Target, a CopG family transcriptional regulator: MAYEDKQQFNVYLPPELIRRVKHAAVDSDTSLSGYVERVLATHLDRVERHGLDEASTVEGGPNPDA

Starting design, an 87-residue minibinder: SLLTKKNLKSIKVEDDEKNDKLTITLIFRIKEDFTLTITITALDGGGGINSAEIEPSKPGLMTKEMFEMAKAETQAMVNALIAAAAS

Co-folded model of the target and the binder:
């Protein structure tokens, strides 16, 4: 596949995700934008930390040659 | 990971209540002259098709491996929103 300026793909989202996210933002007393930003930034920070942990903790043994 | 907090330049959330559509646009700087713009579009009430786009600032630098990583990592971000909203 030749790579173009943008590439589109489907993502799975459950029904009513927008409503659930808006409701959660209200429950947290935050704006919709603020809520989404916080959730995604926290997720990305966790992925970055787990990536570091993965490099050092796989297997009880950090790099057992695998 | 390709999409990390360190790489993240911005997040923009556009709420189109009239059409029950939420658009989340994230810009990641992969390296000094190469960014990926990720656009997630969610439609409520449609029950169905939701999409994302990955737009490289320099398409020639986009590899198949990078696209597959970005695609998987985008779904992970969506999954994080799902999990957060479910609690």
């Amino acid at each position: 596949m030749a790579y173009e300026d943008k590439q589109q793909f489907n993502v799975y989202l459950p029904p009513e995700l927008i409503r659930r996210v808006k409701h959660a933002a209200v429950d947290s007393d935050t704006s919709l934008s603020g809520y989404v930003e916080r959730v995604l930034a926290t997720h990305l920070d966790r992925v970055e930390r787990h990536g570091l942990d993965e490099a050092s903790t796989v297997e009880g043994g950090p790099n057992p040659d695998a | 990971s390709l999409l990390t907090k360190k790489n993240l330049k911005s997040i923009k959330v556009e709420d189109d209540e009239k059409n029950d559509k939420l658009t989340i646009t994230l810009i990641f700087r992969i390296k000094e002259d190469f960014t990926l713009t990720i656009t997630i579009t969610a439609l409520d009430g449609g029950g169905g098709i939701n999409s994302a786009e990955i737009e490289p600032s320099k398409p020639g630098l986009m590899t198949k491996e990078m696209f597959e990583m970005a695609k998987a990592e985008t779904q992970a971000m969506v999954n994080a929103l799902i999990a957060a909203a479910a609690s």

The site has two main parts. The target's strand from Lys6 to Phe9 pairs with the binder's fourth strand, and binder Phe67 lies against target Tyr3, Gln7 and Phe9. The target's helices offer a largely hydrophobic surface, including Ile18, Val21, Val36, Val39 and Leu44, which the binder covers with its sheet and helix. All structures and outcomes here come from computational prediction rather than measurement. Each candidate is built on and compared with the current lead, initially the starting design, and every replacement is in the binder.

The predicted consequence of Ala85 to Glu is preserved binding. Near the end of the binder's helix, glutamate keeps alanine's contacts with target Arg20 and Val21 and adds a salt bridge to Arg20. The cost of taking water away from the charges may offset their attraction.

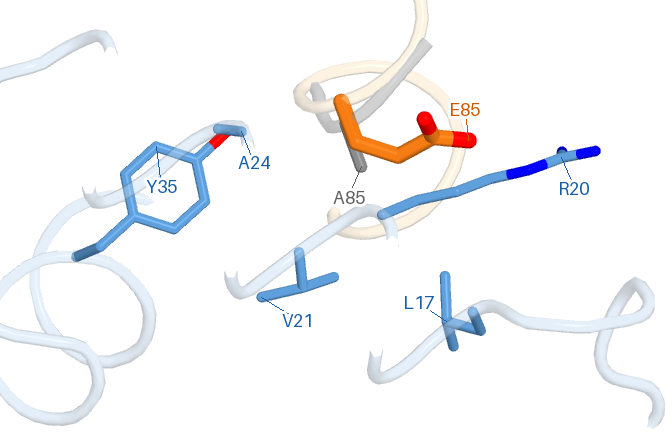
Ala85 to Glu beside target Arg20, Val21 and Tyr35, with the old side chain in gray, the new one in orange and target residues in blue. Only one of the repeated predictions is pictured each time, with dashes for its possible hydrogen bonds; the text goes by what most predictions agree on, which may be fewer bonds.

Val13 to Leu is classed as affinity-neutral in the prediction. Either side chain reaches from the first strand to target Leu32, Ser33 and Val36, so this patch seems to accept a larger aliphatic group without rewarding it.

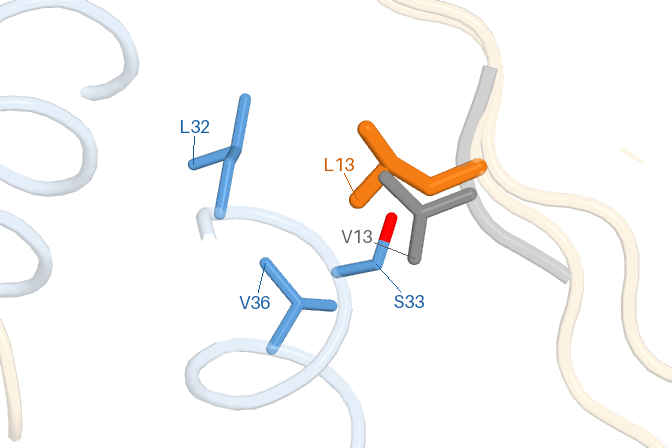
Val13 to Leu with target Leu32, Ser33 and Val36.

If we introduce Ala76 to Glu, we can expect steady binding. This helix position only grazes target His43, before and after, and the new carboxylate finds no firm partner.

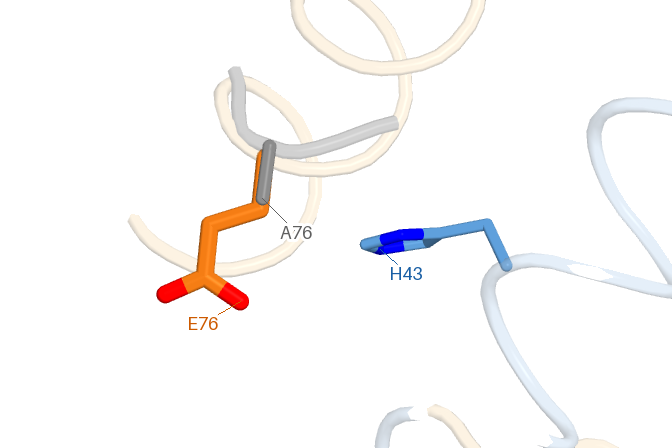
Ala76 to Glu near target His43.

For the candidate combining Leu3 to Arg with Ala52 to Ser, computed binding is on par with the current lead. In the N-terminal loop, arginine rests on target Val47, where leucine only brushed target Leu44. In the fourth strand, serine keeps alanine's packing and backbone hydrogen bond with target Phe9. Contacts elsewhere are both gained and lost, with no net benefit.

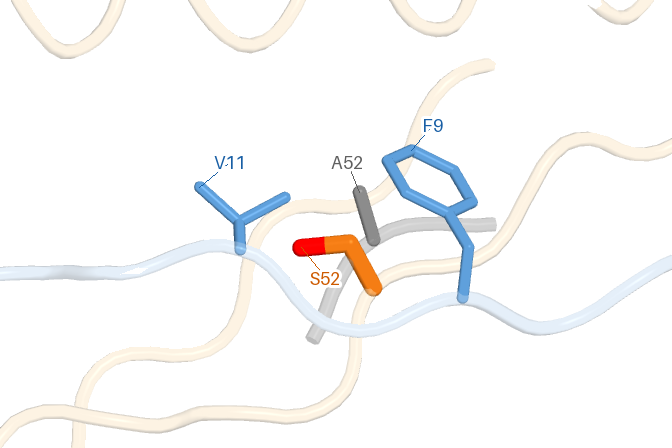
Ala52 to Ser with target Phe9 and Val11.

Glu55 to Lys has the effect of preserving modelled binding. Both residues lie against target Lys6 from the fourth strand. Since reversing the charge costs nothing evident, attraction to that lysine is probably not this position's main job.

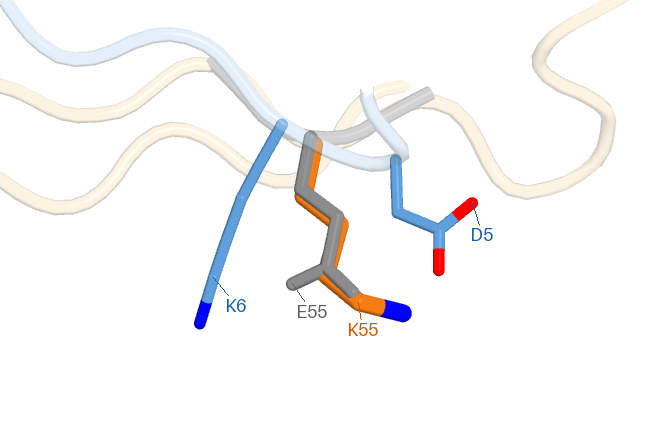
Glu55 to Lys beside target Asp5 and Lys6.

Lys64 to Ala is predicted to be an affinity-neutral replacement. Shortening this helix side chain removes its contact with target Tyr3, while binder Leu8 picks up target Leu44 elsewhere. The lysine's contact appears dispensable.

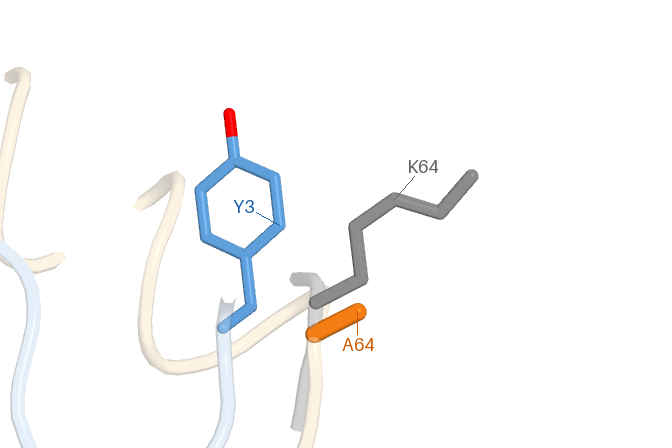
Lys64 to Ala near target Tyr3.

With Glu55 to Thr, we see predicted binding hold steady. Threonine is short, uncharged and well suited to strands, and it still touches target Lys6, which may be all that is needed here.

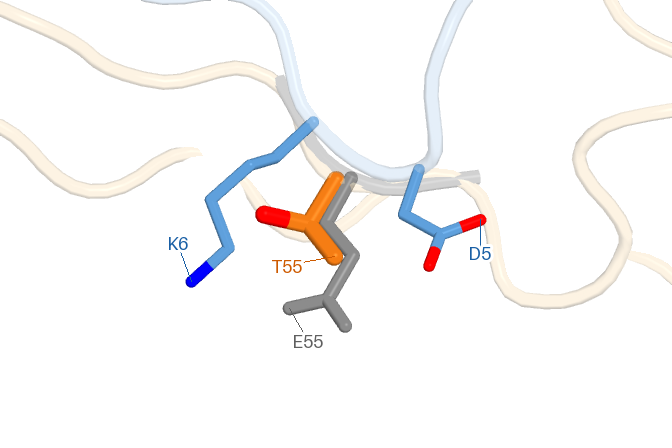
Glu55 to Thr beside target Asp5 and Lys6.

The Glu55 to Leu candidate is modelled to bind about as well as the current lead. Leucine also meets target Lys6, plausibly along the hydrocarbon part of the lysine, but making this contact greasier brings no advantage.

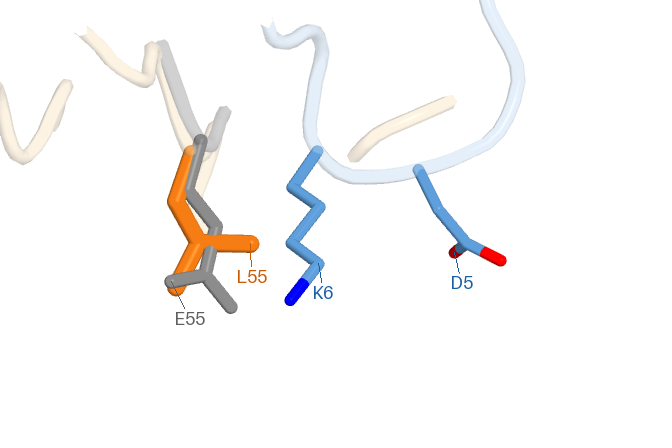
Glu55 to Leu beside target Asp5 and Lys6.

Making Lys6 to Leu together with Glu17 to Val leaves predicted binding about where it was. Both are loop positions at the rim, the first skimming target Glu48 and the second target Lys22. Despite the complementary charges, neither original residue is closely engaged, and neither replacement is either. The starting design remains the current lead.

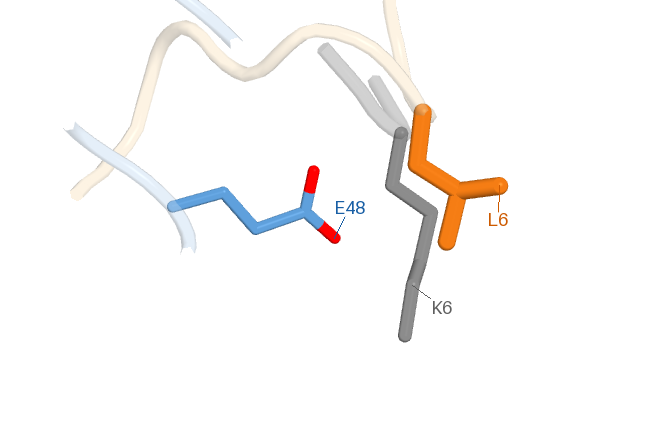
Lys6 to Leu near target Glu48.

Gly45 to Ala is classed as affinity-enhancing in the prediction. Neither residue makes lasting contact with the target from this loop, so direct packing does not explain the gain. Elsewhere, binder Gly60 gains a backbone hydrogen bond with target Tyr3, and binder Met62 settles against target Gln7. Those also appeared with Ala85 to Glu without benefit, so alanine may instead help by limiting the loop's flexibility. This candidate becomes the current lead.

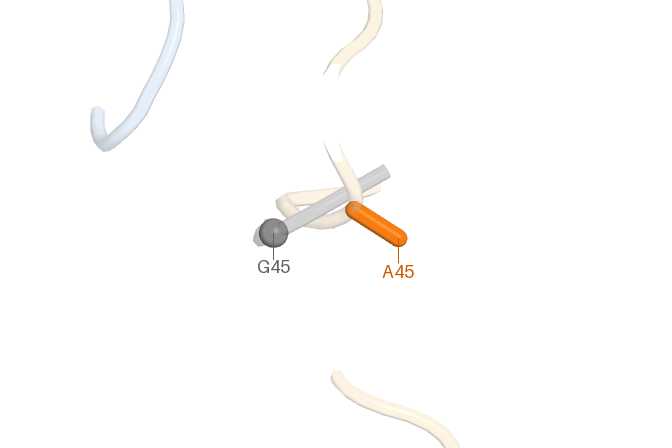
Gly45 to Ala, with no target residue close enough to be drawn.

If we introduce Asn50 to Thr and Lys71 to Leu, we can expect looser binding. In the loop before the fourth strand, threonine retains the backbone hydrogen bond to target Val11 and the contact with target Leu13, and adds packing on Val11. In the helix, leucine touches target Phe9 as lysine did. The losses are farther away: binder Gly60 and Met62 give up their backbone bonds to target Tyr3, and binder Pro56 leaves target Asp5. Neither replacement can be blamed alone, and both are dropped.

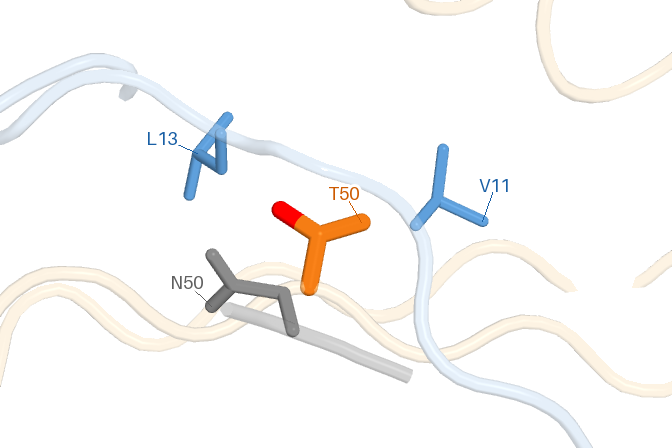
Asn50 to Thr with target Val11 and Leu13.

For Lys71 to Glu alone, computed binding is weaker than that of the current lead. Glutamate still touches target Phe9, but binder Glu53 loses its salt bridge to target Lys6, and the binder's Pro56 and Gly60 again let go of target Asp5 and Tyr3. Lysine's long chain and positive charge may suit an aromatic neighbor better, which would fit the leucine result too. Lys71 stays.

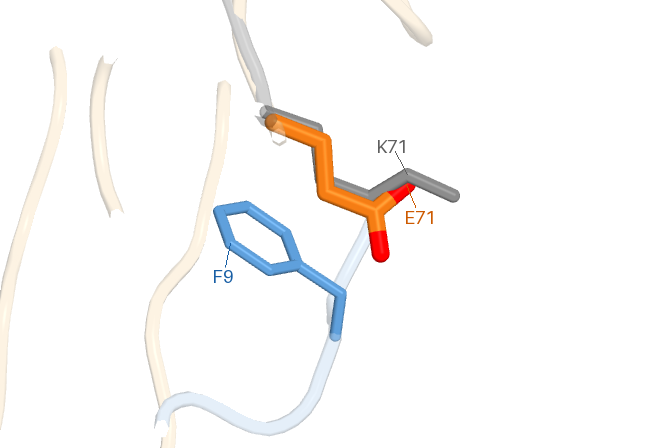
Lys71 to Glu beside target Phe9.

The modelled consequence of Asp44 to Asn is preserved binding. This loop aspartate hydrogen-bonds to the backbone of target Glu16, Leu17 and Ile18 at the start of a helix, a natural place for a carboxylate. Asparagine keeps only the packing on target Ile18. The contacts do not explain why that loss is tolerated, and the current lead is unchanged.

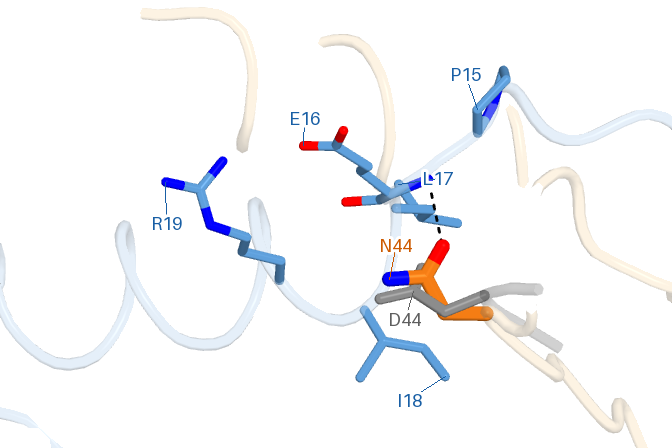
Asp44 to Asn with the target stretch from Pro15 to Arg19.

Ser1 to Leu falls in the affinity-reducing class, by prediction. Leucine at the binder's N-terminus turns a glancing contact with target Val47 into real packing, while binder Pro59 loses target Glu4. That loss also occurs in neutral candidates, so the cause is unclear. Serine is kept.

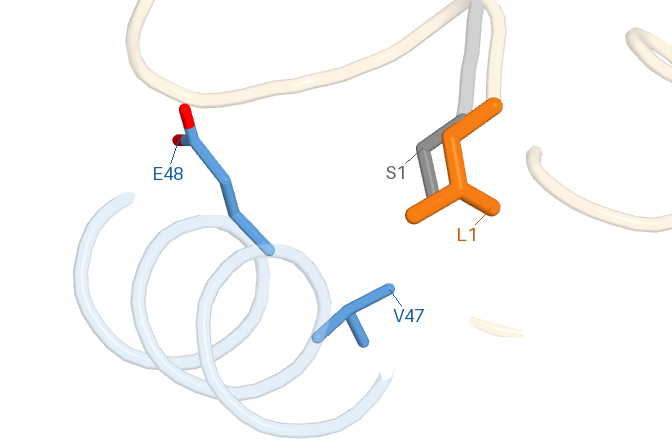
Ser1 to Leu near target Val47 and Glu48.

If we make Ser51 to Gln and Ala52 to Gly together, we see tighter predicted binding. Position 51, just before the fourth strand, stays in light contact with target Phe9 and Val11 and now brushes target Gln8. Glycine gives up alanine's packing on target Phe9 and Val11 but holds the backbone bond to Phe9. Meanwhile binder Val78 reaches target Val11, and binder Lys64 meets target Tyr3. Removing the methyl group may let the target's strand settle closer to the binder's helix, although the replacements are not tested separately. Both join Ala45 in the current lead.

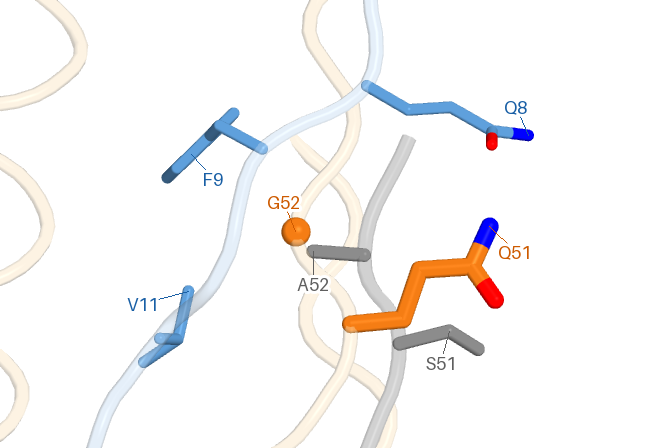
Ser51 to Gln and Ala52 to Gly with target Gln8, Phe9 and Val11.

The Pro59 to Tyr candidate is computed to bind far more weakly than the current lead. Proline sits against target Glu4 in the loop after the fourth strand, whereas tyrosine hardly reaches target Asp5, and the binder shifts on the target. Binder Gly52 loses its backbone bond to target Phe9, binder Glu53 parts from target Lys6, and new contacts from binder Leu26 and Phe34 do not compensate. The compact, rigid proline probably shapes the loop in a way that supports strand pairing, and it stays.

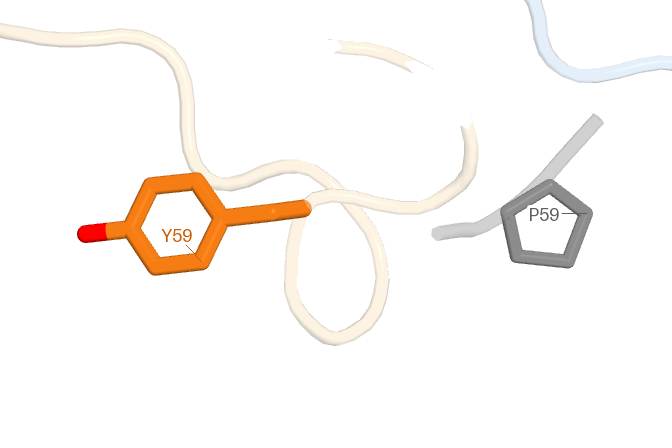
Pro59 to Tyr, with the old binder laid onto the new pose and no target residue close enough to be drawn.

Asp44 to Asn, tried now with Gln51 and Gly52 present, results in strengthened predicted binding. In this background the aspartate only skims target Pro15 and Ile18, while asparagine makes a backbone-to-backbone hydrogen bond with target Glu16. With the aspartate's earlier bonds already gone, a neutral amide may let the loop approach more easily. The replacement is carried forward, and shows how an outcome can depend on the surrounding sequence.

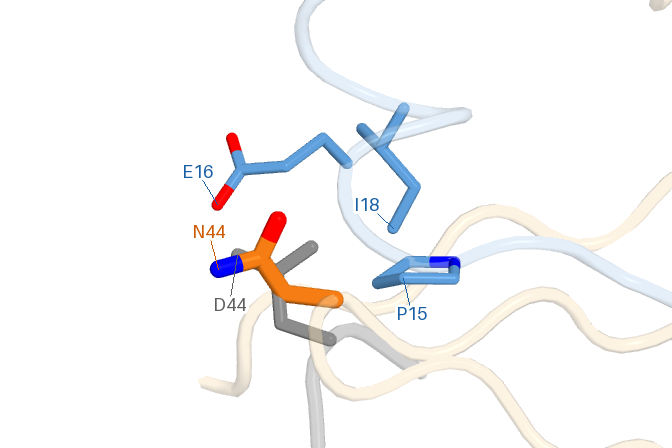
Asp44 to Asn with target Pro15, Glu16 and Ile18.

Glu55 to Asp with Phe67 to Thr is predicted to be strongly affinity-reducing. The shorter aspartate no longer holds target Lys6. In the helix, threonine loses target Tyr3 and only grazes target Gln7 and Phe9, all of which the phenyl ring covered. The backbone bond from binder Gly60 to target Tyr3 goes too. Given how tolerant position 55 has been, the missing ring is the likelier cause, but aspartate is a poor strand former and is not tested alone. Neither replacement is kept.

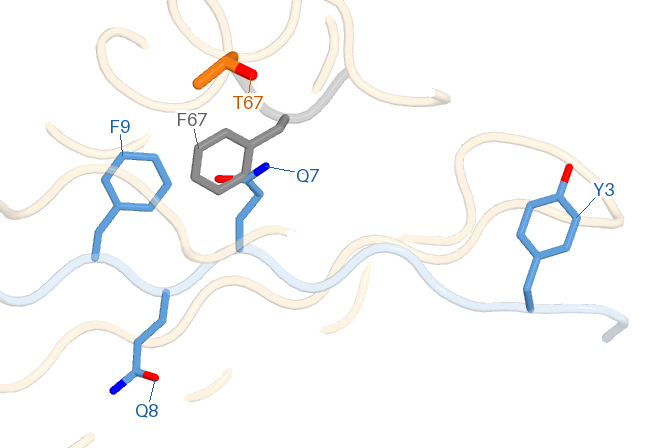
Phe67 to Thr with target Tyr3, Gln7, Gln8 and Phe9.

The best design overall carries Asp44 to Asn, Gly45 to Ala, Ser51 to Gln and Ala52 to Gly: SLLTKKNLKSIKVEDDEKNDKLTITLIFRIKEDFTLTITITALNAGGGINQGEIEPSKPGLMTKEMFEMAKAETQAMVNALIAAAAS

It is predicted to bind far better than the starting design, with a confidently modelled interface.

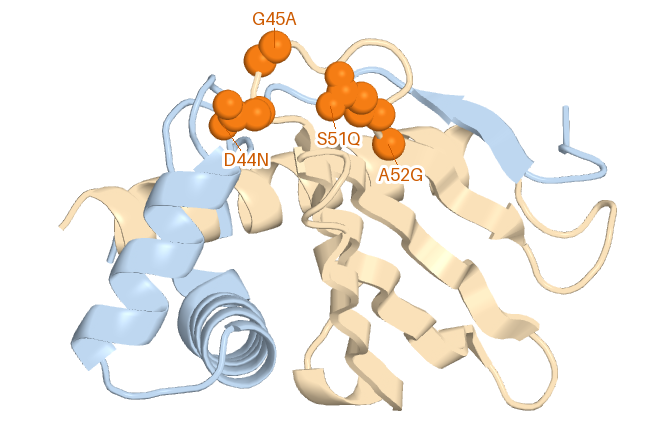
The whole final complex, with the target in pale blue, the binder in pale orange and the side chains that differ from the start as orange spheres.

The predictions favor a binder that follows the target's extended N-terminal segment with backbone hydrogen bonds. Binder Gly52 and Ile54 pair with target Phe9 and Gln7, binder Gly60 and Met62 with target Tyr3, and binder Gly48, Gly47 and Asn44 with target Val11, Leu13 and Glu16. All the gains come from binder positions 44 to 52, apparently through backbone fit: alanine at 45, glutamine at 51 together with glycine at 52, and then asparagine at 44.

Around that pairing, the predictions favor keeping the binder's aromatic Phe67 and long, positive Lys71 beside target Phe9, and its rigid Pro59 beside target Glu4. The target's helices are covered by nonpolar binder residues such as Val13, Leu22, Ile24, Phe28, Met77, Leu81 and Ile82, although most of these are untested. Binder position 55 accepts Glu, Lys, Thr or Leu, and extra charge or hydrophobic bulk at the rim brings no predicted gain. The replacements to avoid are tyrosine at 59, glutamate at 71, leucine at 1, and the combinations of Thr50 with Leu71 and Asp55 with Thr67.